Fitting a nanobody to sirohydrochlorin cobaltochelatase

A leucine on a helix of the target, an archaeal sirohydrochlorin cobaltochelatase, lay in the middle of the binding site, between charged helical residues and the edge of a strand. The binder was a nanobody of 122 residues. All structures and binding outcomes here were computational estimates, and none was measured.

Target sequence: MKRGFLLIDRGSREREASEELEIICNAVKAKGDYVFTEYCFLEVEPPYIEDGIAKCLKQDIDHLTIVPYFLYTG

Starting nanobody: QVQLQESGGGLVQAGGSLRLSCAASGTILSSEVMGWYRQAPGKERELVAGITSSGRLYYADSVKGRFTISRDNAKNTVYLQMNSLKPEDTAVYYCAVLKMPYGPPFDARFYWGQGTQVTVSS

In silico complex, binder last:
């Protein structure tokens, strides 16, 4: 079974948001449970949710775990 | 359980047209993220066209301007209109749904049809 990971956060006018999400995605991929990791934003800046889903459609995966990071503290 | 059935494939001469249909049971396609894929012998399966739940459209560069994806909500059916067909469009065409979750656990799954053969002769 090939699994993908899609992290969703709120957008920010600060570049730190994308850098944080990249770090998380890299750490998640390094654990070896996911063959594909990607992030996107609900609003403000690209890539948006629809962009993230479009990229997932192009991947050879069977399942996609979606993490709405904006719903969590920490 | 989501079940998908493709139809409309066949043999057609270059320059011709075909319309593929994907009928679904076990889900309402108008609220799903779905795509048409194709796989030619010896090649990897590729996304040809897609439509998101909001209606946003995606096309592979190789088919832009020639192929059109659409939905018929009354029939719970998605179509791929293929115009100006070329021999390189020859492949098995699959429809697929990426079934989005409604809550925890947030796992989306792909569901696939059986495929329909499209053969474009020169």
């Amino acid at each position: 079974m090939k699994r993908g990971f899609l992290l969703i956060d709120r957008g920010s006018r600060e570049r730190e948001a994308s850098e944080e999400l990249e770090i998380i995605c890299n750490a998640v991929k390094a654990k070896g449970d996911y063959v594909f990791t990607e992030y996107c934003f609900l609003e403000v800046e690209p890539p948006y949710i629809e962009d993230g889903i479009a990229k997932c459609l192009k991947q050879d995966i069977d399942h996609l775990t979606i993490v709405p990071y904006f719903l969590y503290t920490g | 359980q989501v079940q998908l059935q493709e139809s409309g494939g066949g043999l057609v001469q270059a320059g011709g047209s075909l319309r593929l249909s994907c009928a679904a049971s076990g889900t309402i396609l108008s609220s799903e993220v779905m795509g048409w894929y194709r796989q030619a012998p010896g090649k990897e399966r590729e996304l040809v066209a897609g439509i998101t739940s909001s209606g946003r459209l995606y096309y592979a560069d190789s088919v832009k301007g020639r192929f059109t994806i659409s939905r018929d909500n009354a029939k719970n059916t998605v179509y791929l209109q293929m115009n100006s067909l070329k021999p390189e469009d020859t492949a098995v065409y699959y429809c697929a749904v990426l079934k989005m979750p409604y809550g925890p656990p947030f796992d989306a799954r792909f569901y696939w049809g059986q495929g329909t053969q499209v053969t474009v002769s020169s």

Numbering runs sequentially along each chain and follows no antibody scheme. The central leucine was the target's Leu57, and the starting binder surrounded it with Val33, Tyr37, Leu47, Leu98 and Phe110. The binder's CDR2 loop faced the target's Glu50 and Asp51, while CDR3 ran alongside the target's Asp62 to Pro68, pairing backbone with backbone. Each step changed the best design so far, called the template, and was compared with it.

Step 1 changed Leu98 to Phe, Phe106 to Leu and Arg109 to Leu, all in CDR3. Of the template and this variant, the better predicted binder was the template, which was kept. The original side chains had rested against the target's Leu57, its Ile66 and Pro68, and its His63, respectively. The variant could not be placed reliably on the target, so the loss could not be traced to any one change.

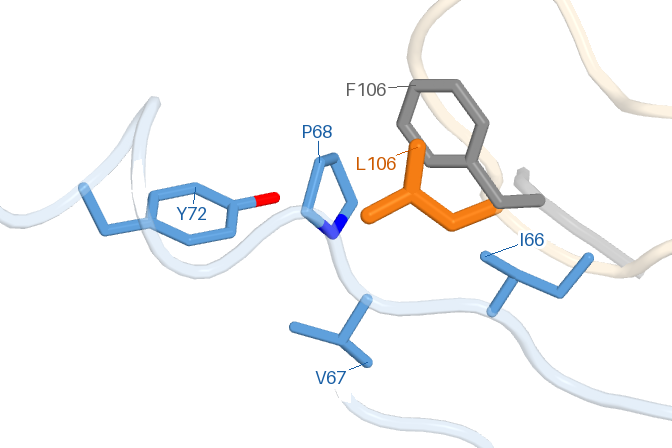
Phe106 to Leu near the target's Ile66, Val67, Pro68 and Tyr72, with the old side chain gray, the new one orange and target residues blue. The close-ups each come from a single predicted structure, whose polar contacts are dashed; only those that persist from model to model count as bonds in the text.

Step 2 changed Thr52 to Phe in CDR2 and Arg109 to Tyr. The pair was a predicted upgrade to binding and became the template. Thr52 had hydrogen-bonded to the target's Glu50; Phe52 gave up that bond but spread across Glu50, Ile53 and Ala54. Tyr109 lay against the target's His63, as the arginine had, and the binder's Asp107 gained a hydrogen bond to that histidine. Covering nonpolar helix surface with a ring plausibly helped, although neither change was tested alone.

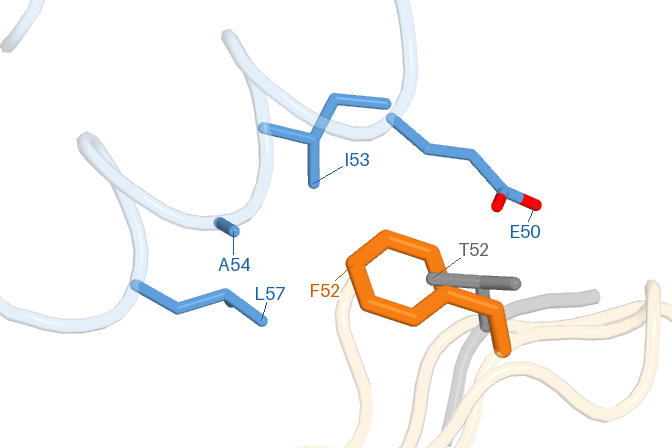
Thr52 to Phe beside the target's Glu50, Ile53, Ala54 and Leu57.

Step 3 changed Leu98 to Tyr. The binder's modelled hold on the target was far weaker, and the change was dropped. Leu98 had only grazed the target's Ile53, Leu57 and Leu64, and with tyrosine no dependable complex emerged. A large ring tipped with a hydroxyl may have fitted poorly into this nonpolar space.

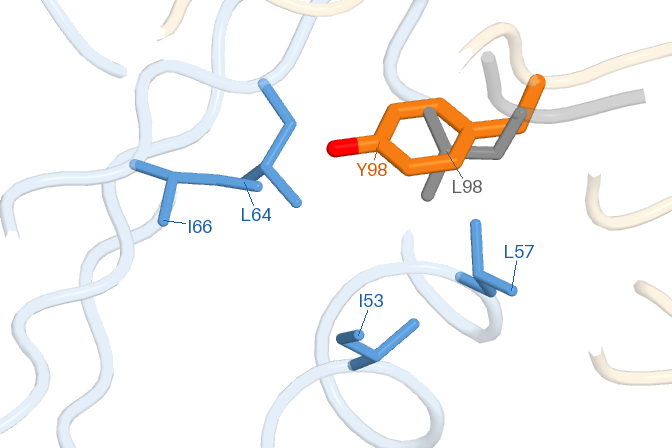
Leu98 to Tyr among the target's Ile53, Leu57, Leu64 and Ile66.

Step 4 examined Arg56 to Ser in CDR2 with Phe106 to Ile. Predicted binding was diminished, so the template stood. Ser56 hydrogen-bonded to the target's Glu50 but could not replace the arginine's salt bridge to Asp51. Ile106 kept the backbone bond and packing with the target's Ile66, while contact with Pro68 passed to the binder's Pro104. Losing a positive charge beside two acidic residues was a reasonable, though unproven, explanation.

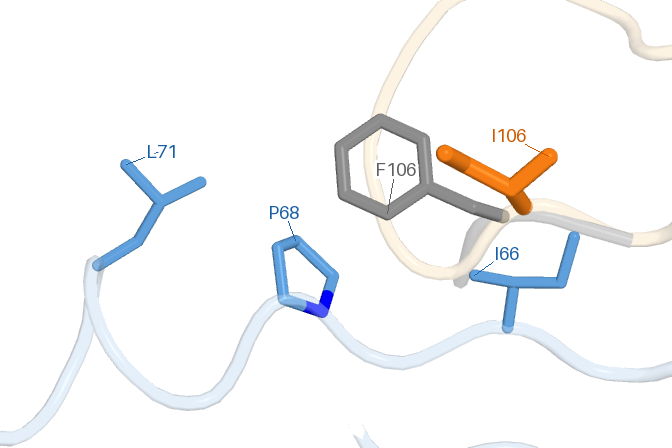
Phe106 to Ile near the target's Ile66, Pro68 and Leu71.

Step 5 changed Phe110 to Asp in CDR3. Of the two designs, the template was by far the better predicted binder and was retained. Phe110 had nestled against the target's Leu57, Ile61 and Asp62, with a backbone hydrogen bond to Asp62. The variant had no trustworthy binding position. Aspartate probably failed to cover the nonpolar patch, and it would have put negative charge near an acidic loop.

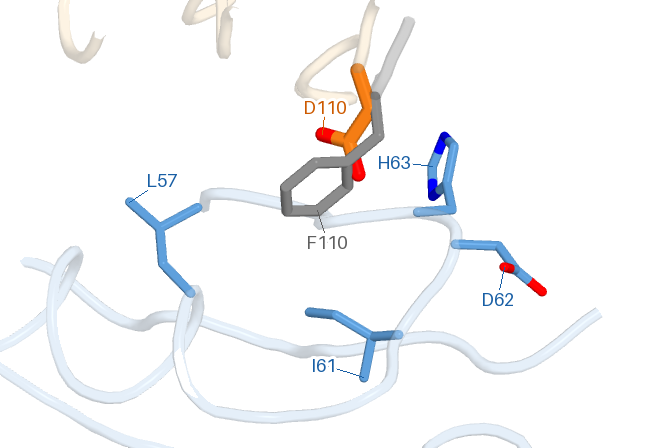
Phe110 to Asp beside the target's Leu57, Ile61, Asp62 and His63.

Step 6 changed the binder's Tyr58 to Val in CDR2. This was a computed upgrade to binding and was carried forward. The tyrosine had leaned on the target's Lys58, whereas valine only brushed Ala54 and Lys58. Meanwhile the binder's Phe52 reached the target's Leu57, and its Val33 lost contact with Ile53. Removing bulk may have let CDR2 settle more comfortably on the helix.

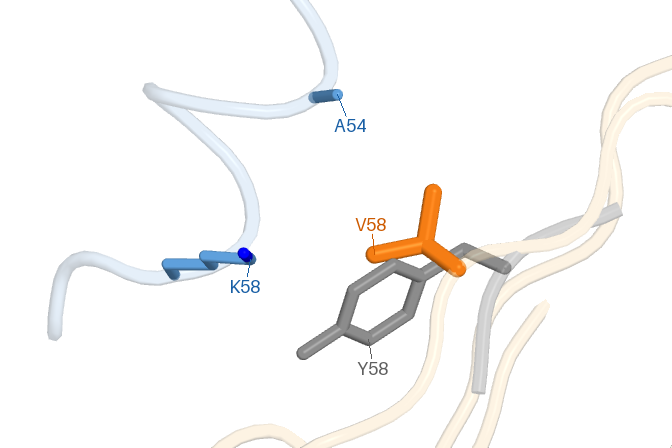
Tyr58 to Val next to the target's Ala54 and Lys58.

Step 7 changed Phe52 to Gly, Phe106 to Val and Ala108 to Tyr. The predicted hold on the target was much weaker, and all three were discarded. No reliable complex was obtained. Glycine removed the ring covering the target's helix, valine shrank the side chain on Ile66 and Pro68, and tyrosine added bulk where the binder's backbone had paired with Leu64. Any of these could have been responsible.

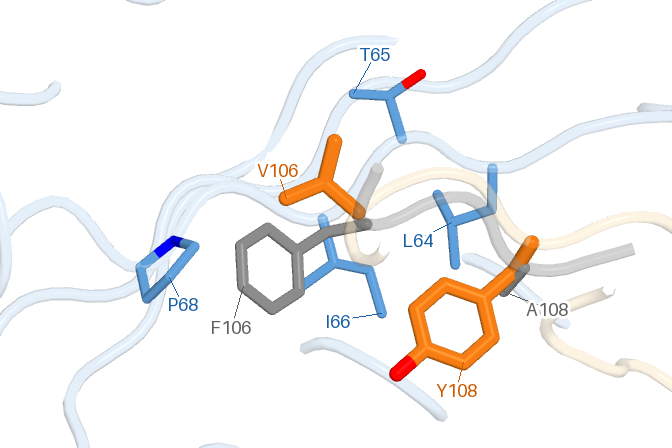
Phe106 to Val and Ala108 to Tyr along the target's Leu64, Thr65, Ile66 and Pro68.

Step 8 examined Asp107 to Ser in CDR3. Computed binding was essentially unaffected, and the template kept its aspartate. Both residues touched the target's His63 and hydrogen-bonded to it, which suggested that a small polar side chain sufficed without a charge.

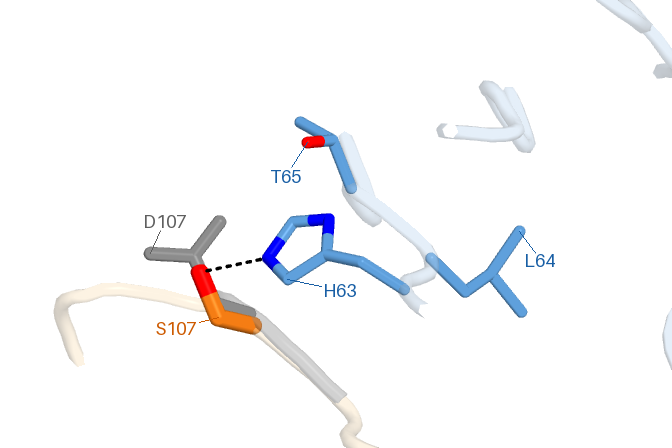
Asp107 to Ser by the target's His63, Leu64 and Thr65.

Step 9 changed Phe106 to Leu, Tyr109 to Val and Phe110 to Tyr. Between template and variant, the predictions favored the template, which stayed. Leu106 and Tyr110 preserved their predecessors' contacts. Val109, however, only skimmed the target's Asp62 and His63, and the hydrogen bond from the binder's Asp107 moved from His63 to Thr65. Thinner cover over the histidine was the most visible difference, but was not isolated as the cause.

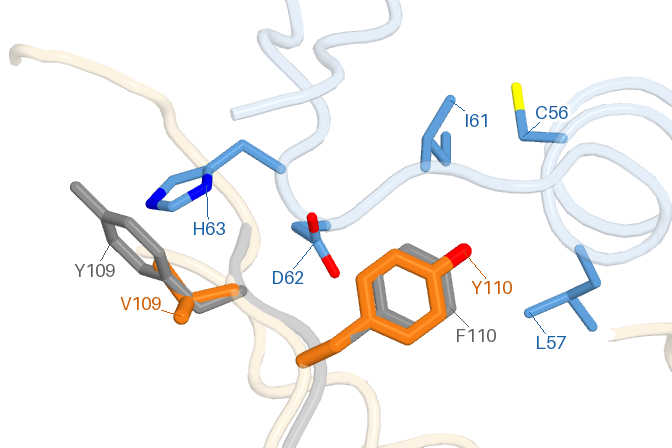
Phe110 to Tyr and Tyr109 to Val near the target's Leu57, Ile61, Asp62 and His63.

Step 10 changed Leu98 to Val and Tyr109 to Leu. Together they were a predicted downgrade and were not adopted. Val98 still grazed the target's Leu57 but no longer Ile53, and Leu109 made no lasting contact where tyrosine had met His63. The binder's Asp107 again switched to Thr65, while its Phe52 lost Leu57 and its Phe106 stopped packing against Ile66. The smaller side chains seemed to loosen the fit beyond their own positions.

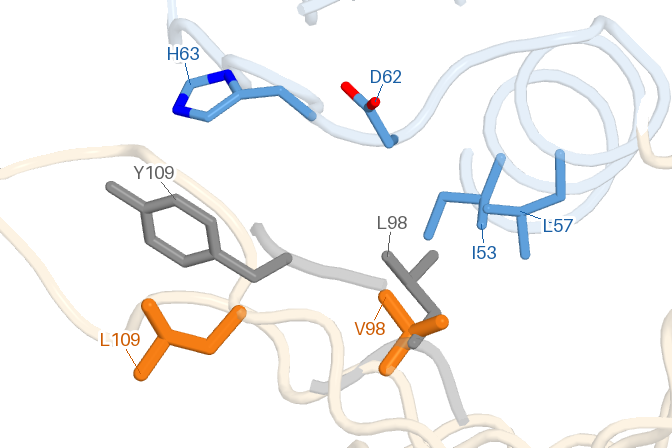
Leu98 to Val and Tyr109 to Leu near the target's Ile53, Leu57, Asp62 and His63.

Step 11 changed Ala108 to Asp. The modelled hold on the target was far weaker, so alanine remained. Asp108 kept the backbone bond to the target's Leu64, packed against His63 and Leu64, and hydrogen-bonded to His63. Yet the binder's Asp107 lost its own bond to that histidine, Phe110 lost its backbone bond to Asp62, and Phe52 left Leu57. The new contacts apparently came at the expense of the strand pairing, perhaps because a charge sat badly against leucine.

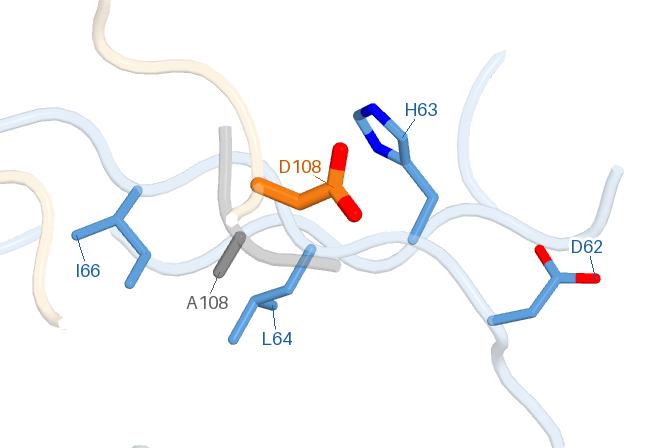
Ala108 to Asp beside the target's Asp62, His63, Leu64 and Ile66.

Step 12 examined Pro104 to Phe and Pro105 to Ile in CDR3. Predicted binding was about the same, and neither was kept. The prolines had made no consistent contact with the target. Phe104 just reached its Tyr72 and Ile105 found no partner, so there was little new interface to reward.

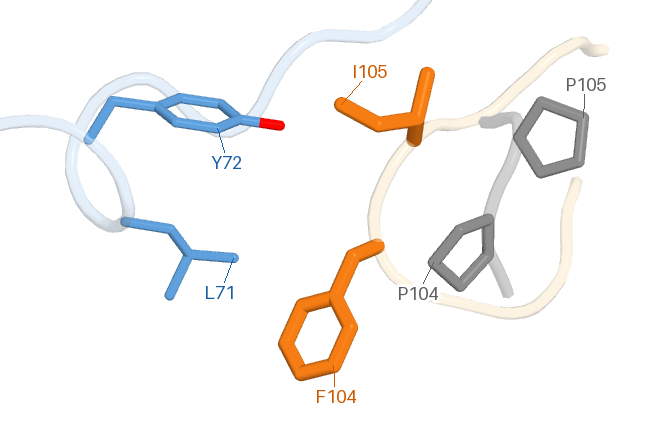
Pro104 to Phe and Pro105 to Ile near the target's Leu71 and Tyr72, with the old binder laid onto the new pose.

Step 13 changed Pro101 to Tyr, Pro105 to Ile and Phe106 to Ile. Of the two designs, the better predicted binder was the variant, which became the template. Tyr101 gave up the proline's contact with the target's Ile66, and Ile106 held on to Ile66 but released Pro68. In return, Ile105 packed against the target's Val67 and Tyr72, and the backbone of the binder's Pro104 hydrogen-bonded to Tyr72. Both isoleucines had appeared earlier in other combinations without benefit, so the gain may have come from reshaping the loop as a whole.

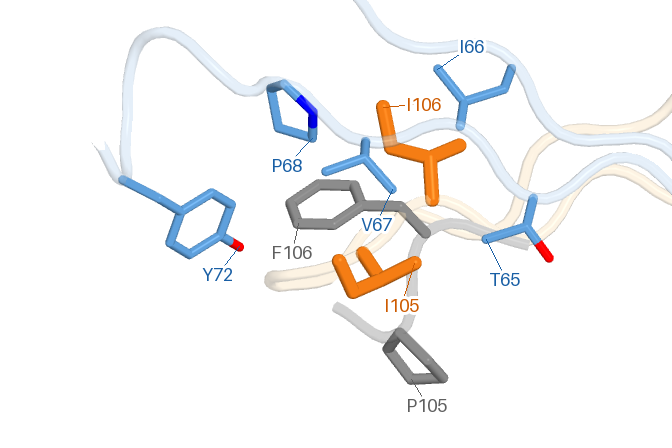
Phe106 to Ile and Pro105 to Ile along the target's Ile66, Val67, Pro68 and Tyr72.

Step 14 changed Met100 to Pro, Pro104 to Phe and Asp107 to Ser. The set was neutral for predicted binding and was left behind. Pro100 lost the methionine's contact with the target's Ile66, and Ser107 touched His63 without a hydrogen bond. Phe104 added packing on Tyr72, while the binder's Ile105 slipped off Val67. These exchanges were evidently either minor or balanced.

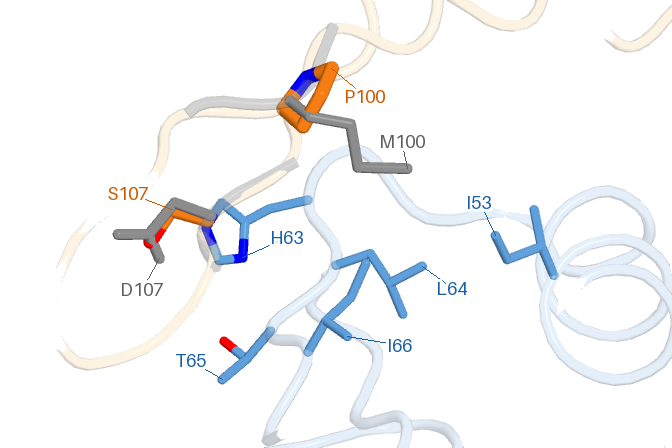
Asp107 to Ser and Met100 to Pro near the target's Ile53, His63, Thr65 and Ile66.

Step 15 changed Ser53 to Gly in CDR2 and Pro104 to Phe. The computed hold on the target was essentially unchanged, as was the template. The binder's position 53 had no stable target contact with either residue. Phe104 again lay against the target's Tyr72, and Ile105 again lost Val67.

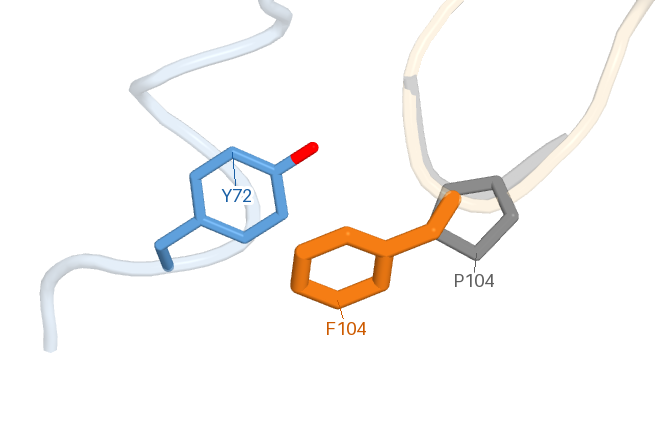
Pro104 to Phe at the target's Tyr72.

Step 16 examined Leu98 to Phe alone. Predicted binding was diminished, and leucine was retained. Where leucine had lightly touched the target's Ile53 and Leu57, phenylalanine pressed against both and against Leu64. These added contacts did not explain the decline. Since tyrosine had also fared badly, the space may have been too tight for a ring.

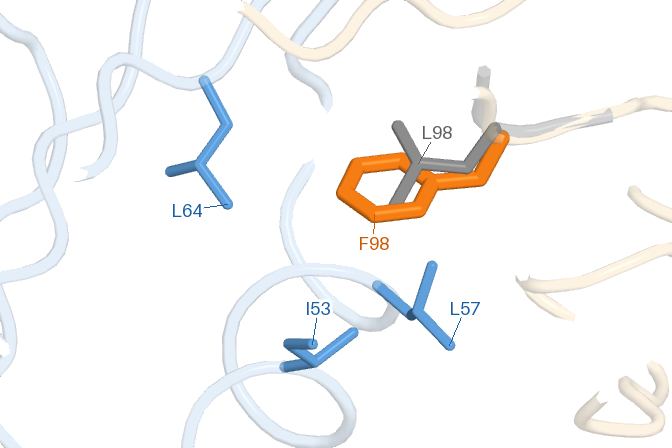
Leu98 to Phe among the target's Ile53, Leu57 and Leu64.

Step 17 changed Pro104 to Phe alone. Neither template nor variant was the clearly better predicted binder, so proline stayed. The backbone bond to the target's Tyr72 survived and the ring added packing there, but the binder's Ile105 lost Val67. One contact seemed simply to replace another.

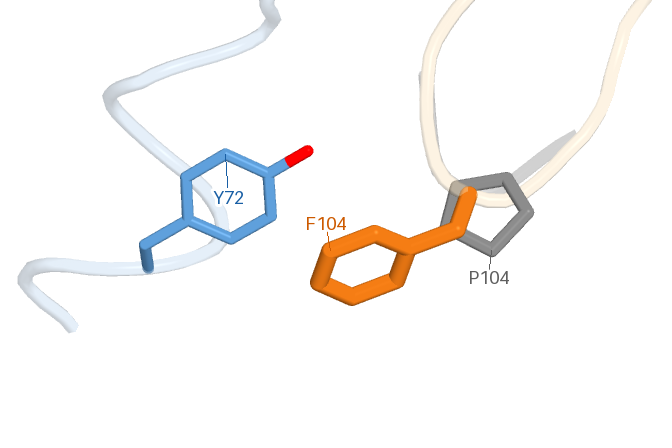
Pro104 to Phe beside the target's Tyr72.

Step 18 changed Met100 to Phe. This was a neutral change for modelled binding and was not carried forward. Phe100 kept the contact with the target's Ile66 and added Ile53, while the binder's Arg56 stopped packing on Asp51 and its Ile105 on Val67. With proline also tolerated, position 100 appeared undemanding.

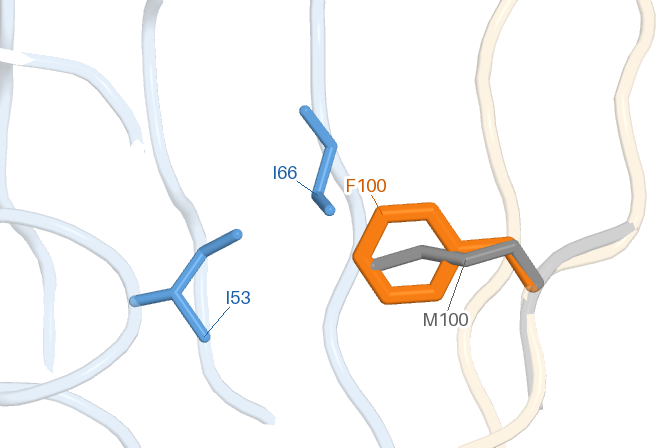
Met100 to Phe near the target's Ile53 and Ile66.

Step 19 changed Leu98 to Phe and Ile106 to Leu. The predicted hold on the target was weaker, and the template remained. Phe98 again met the target's Ile53, Leu57 and Leu64, and Leu106 kept the isoleucine's contacts with Ile66. The binder's Pro104 lost its bond to Tyr72, and Ile105 lost Val67. Phe98 had been unfavorable by itself, so there was no need to blame Leu106.

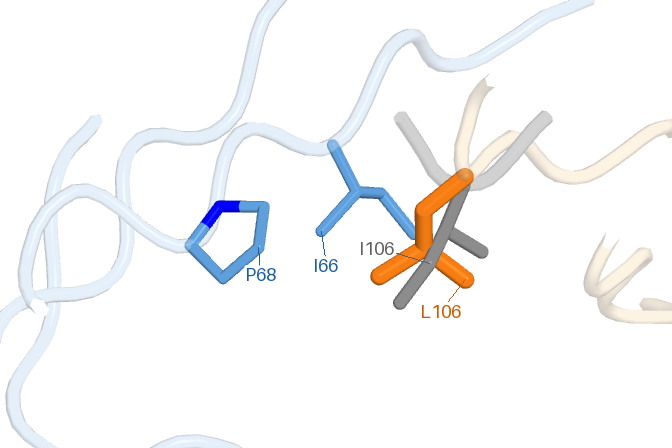
Ile106 to Leu beside the target's Ile66 and Pro68.

The best design overall came from step 13. It carried Thr52 to Phe, Tyr58 to Val, Pro101 to Tyr, Pro105 to Ile, Phe106 to Ile and Arg109 to Tyr. It was predicted to bind far better than the start, and its interface was modelled with confidence.

Final nanobody: QVQLQESGGGLVQAGGSLRLSCAASGTILSSEVMGWYRQAPGKERELVAGIFSSGRLVYADSVKGRFTISRDNAKNTVYLQMNSLKPEDTAVYYCAVLKMYYGPIIDAYFYWGQGTQVTVSS

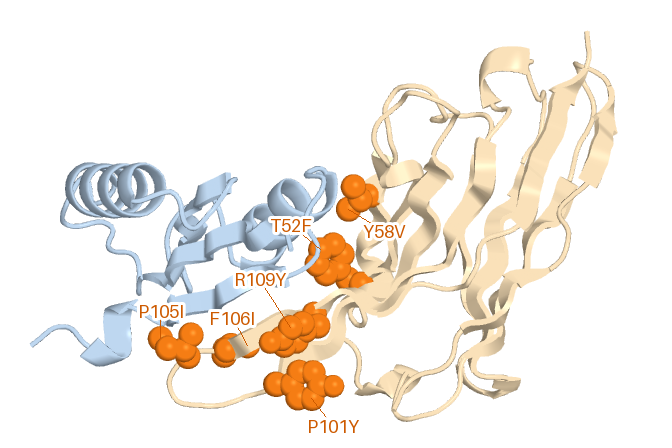
The final complex, with the target pale blue, the binder pale orange and the side chains that differ from the start as orange spheres.

On the target's helix, the predictions favored nonpolar cover around Leu57, supplied by the binder's Phe52 and Phe110 along with Val33 and Leu47. They preferred valine to tyrosine at binder position 58, and leucine to a ring at 98. The target's acidic Glu50 and Asp51 were met by the binder's Ser54 and Arg56, though the arginine's value was never isolated.

Along the target's strand, the predictions favored intact backbone pairing of binder positions 106, 108 and 110 with Ile66, Leu64 and Asp62. The preferred designs had a nonpolar side chain at 106, a small polar one at 107, alanine at 108 and tyrosine at 109 against the target's His63. In the reshaped loop, Ile105 extended the interface to the target's Val67 and Tyr72, while binder positions 100 and 104 tolerated variety. The changes to avoid, by these predictions, were aspartate at 108 or 110, aromatic bulk at 98 and, less certainly, valine or leucine at 109.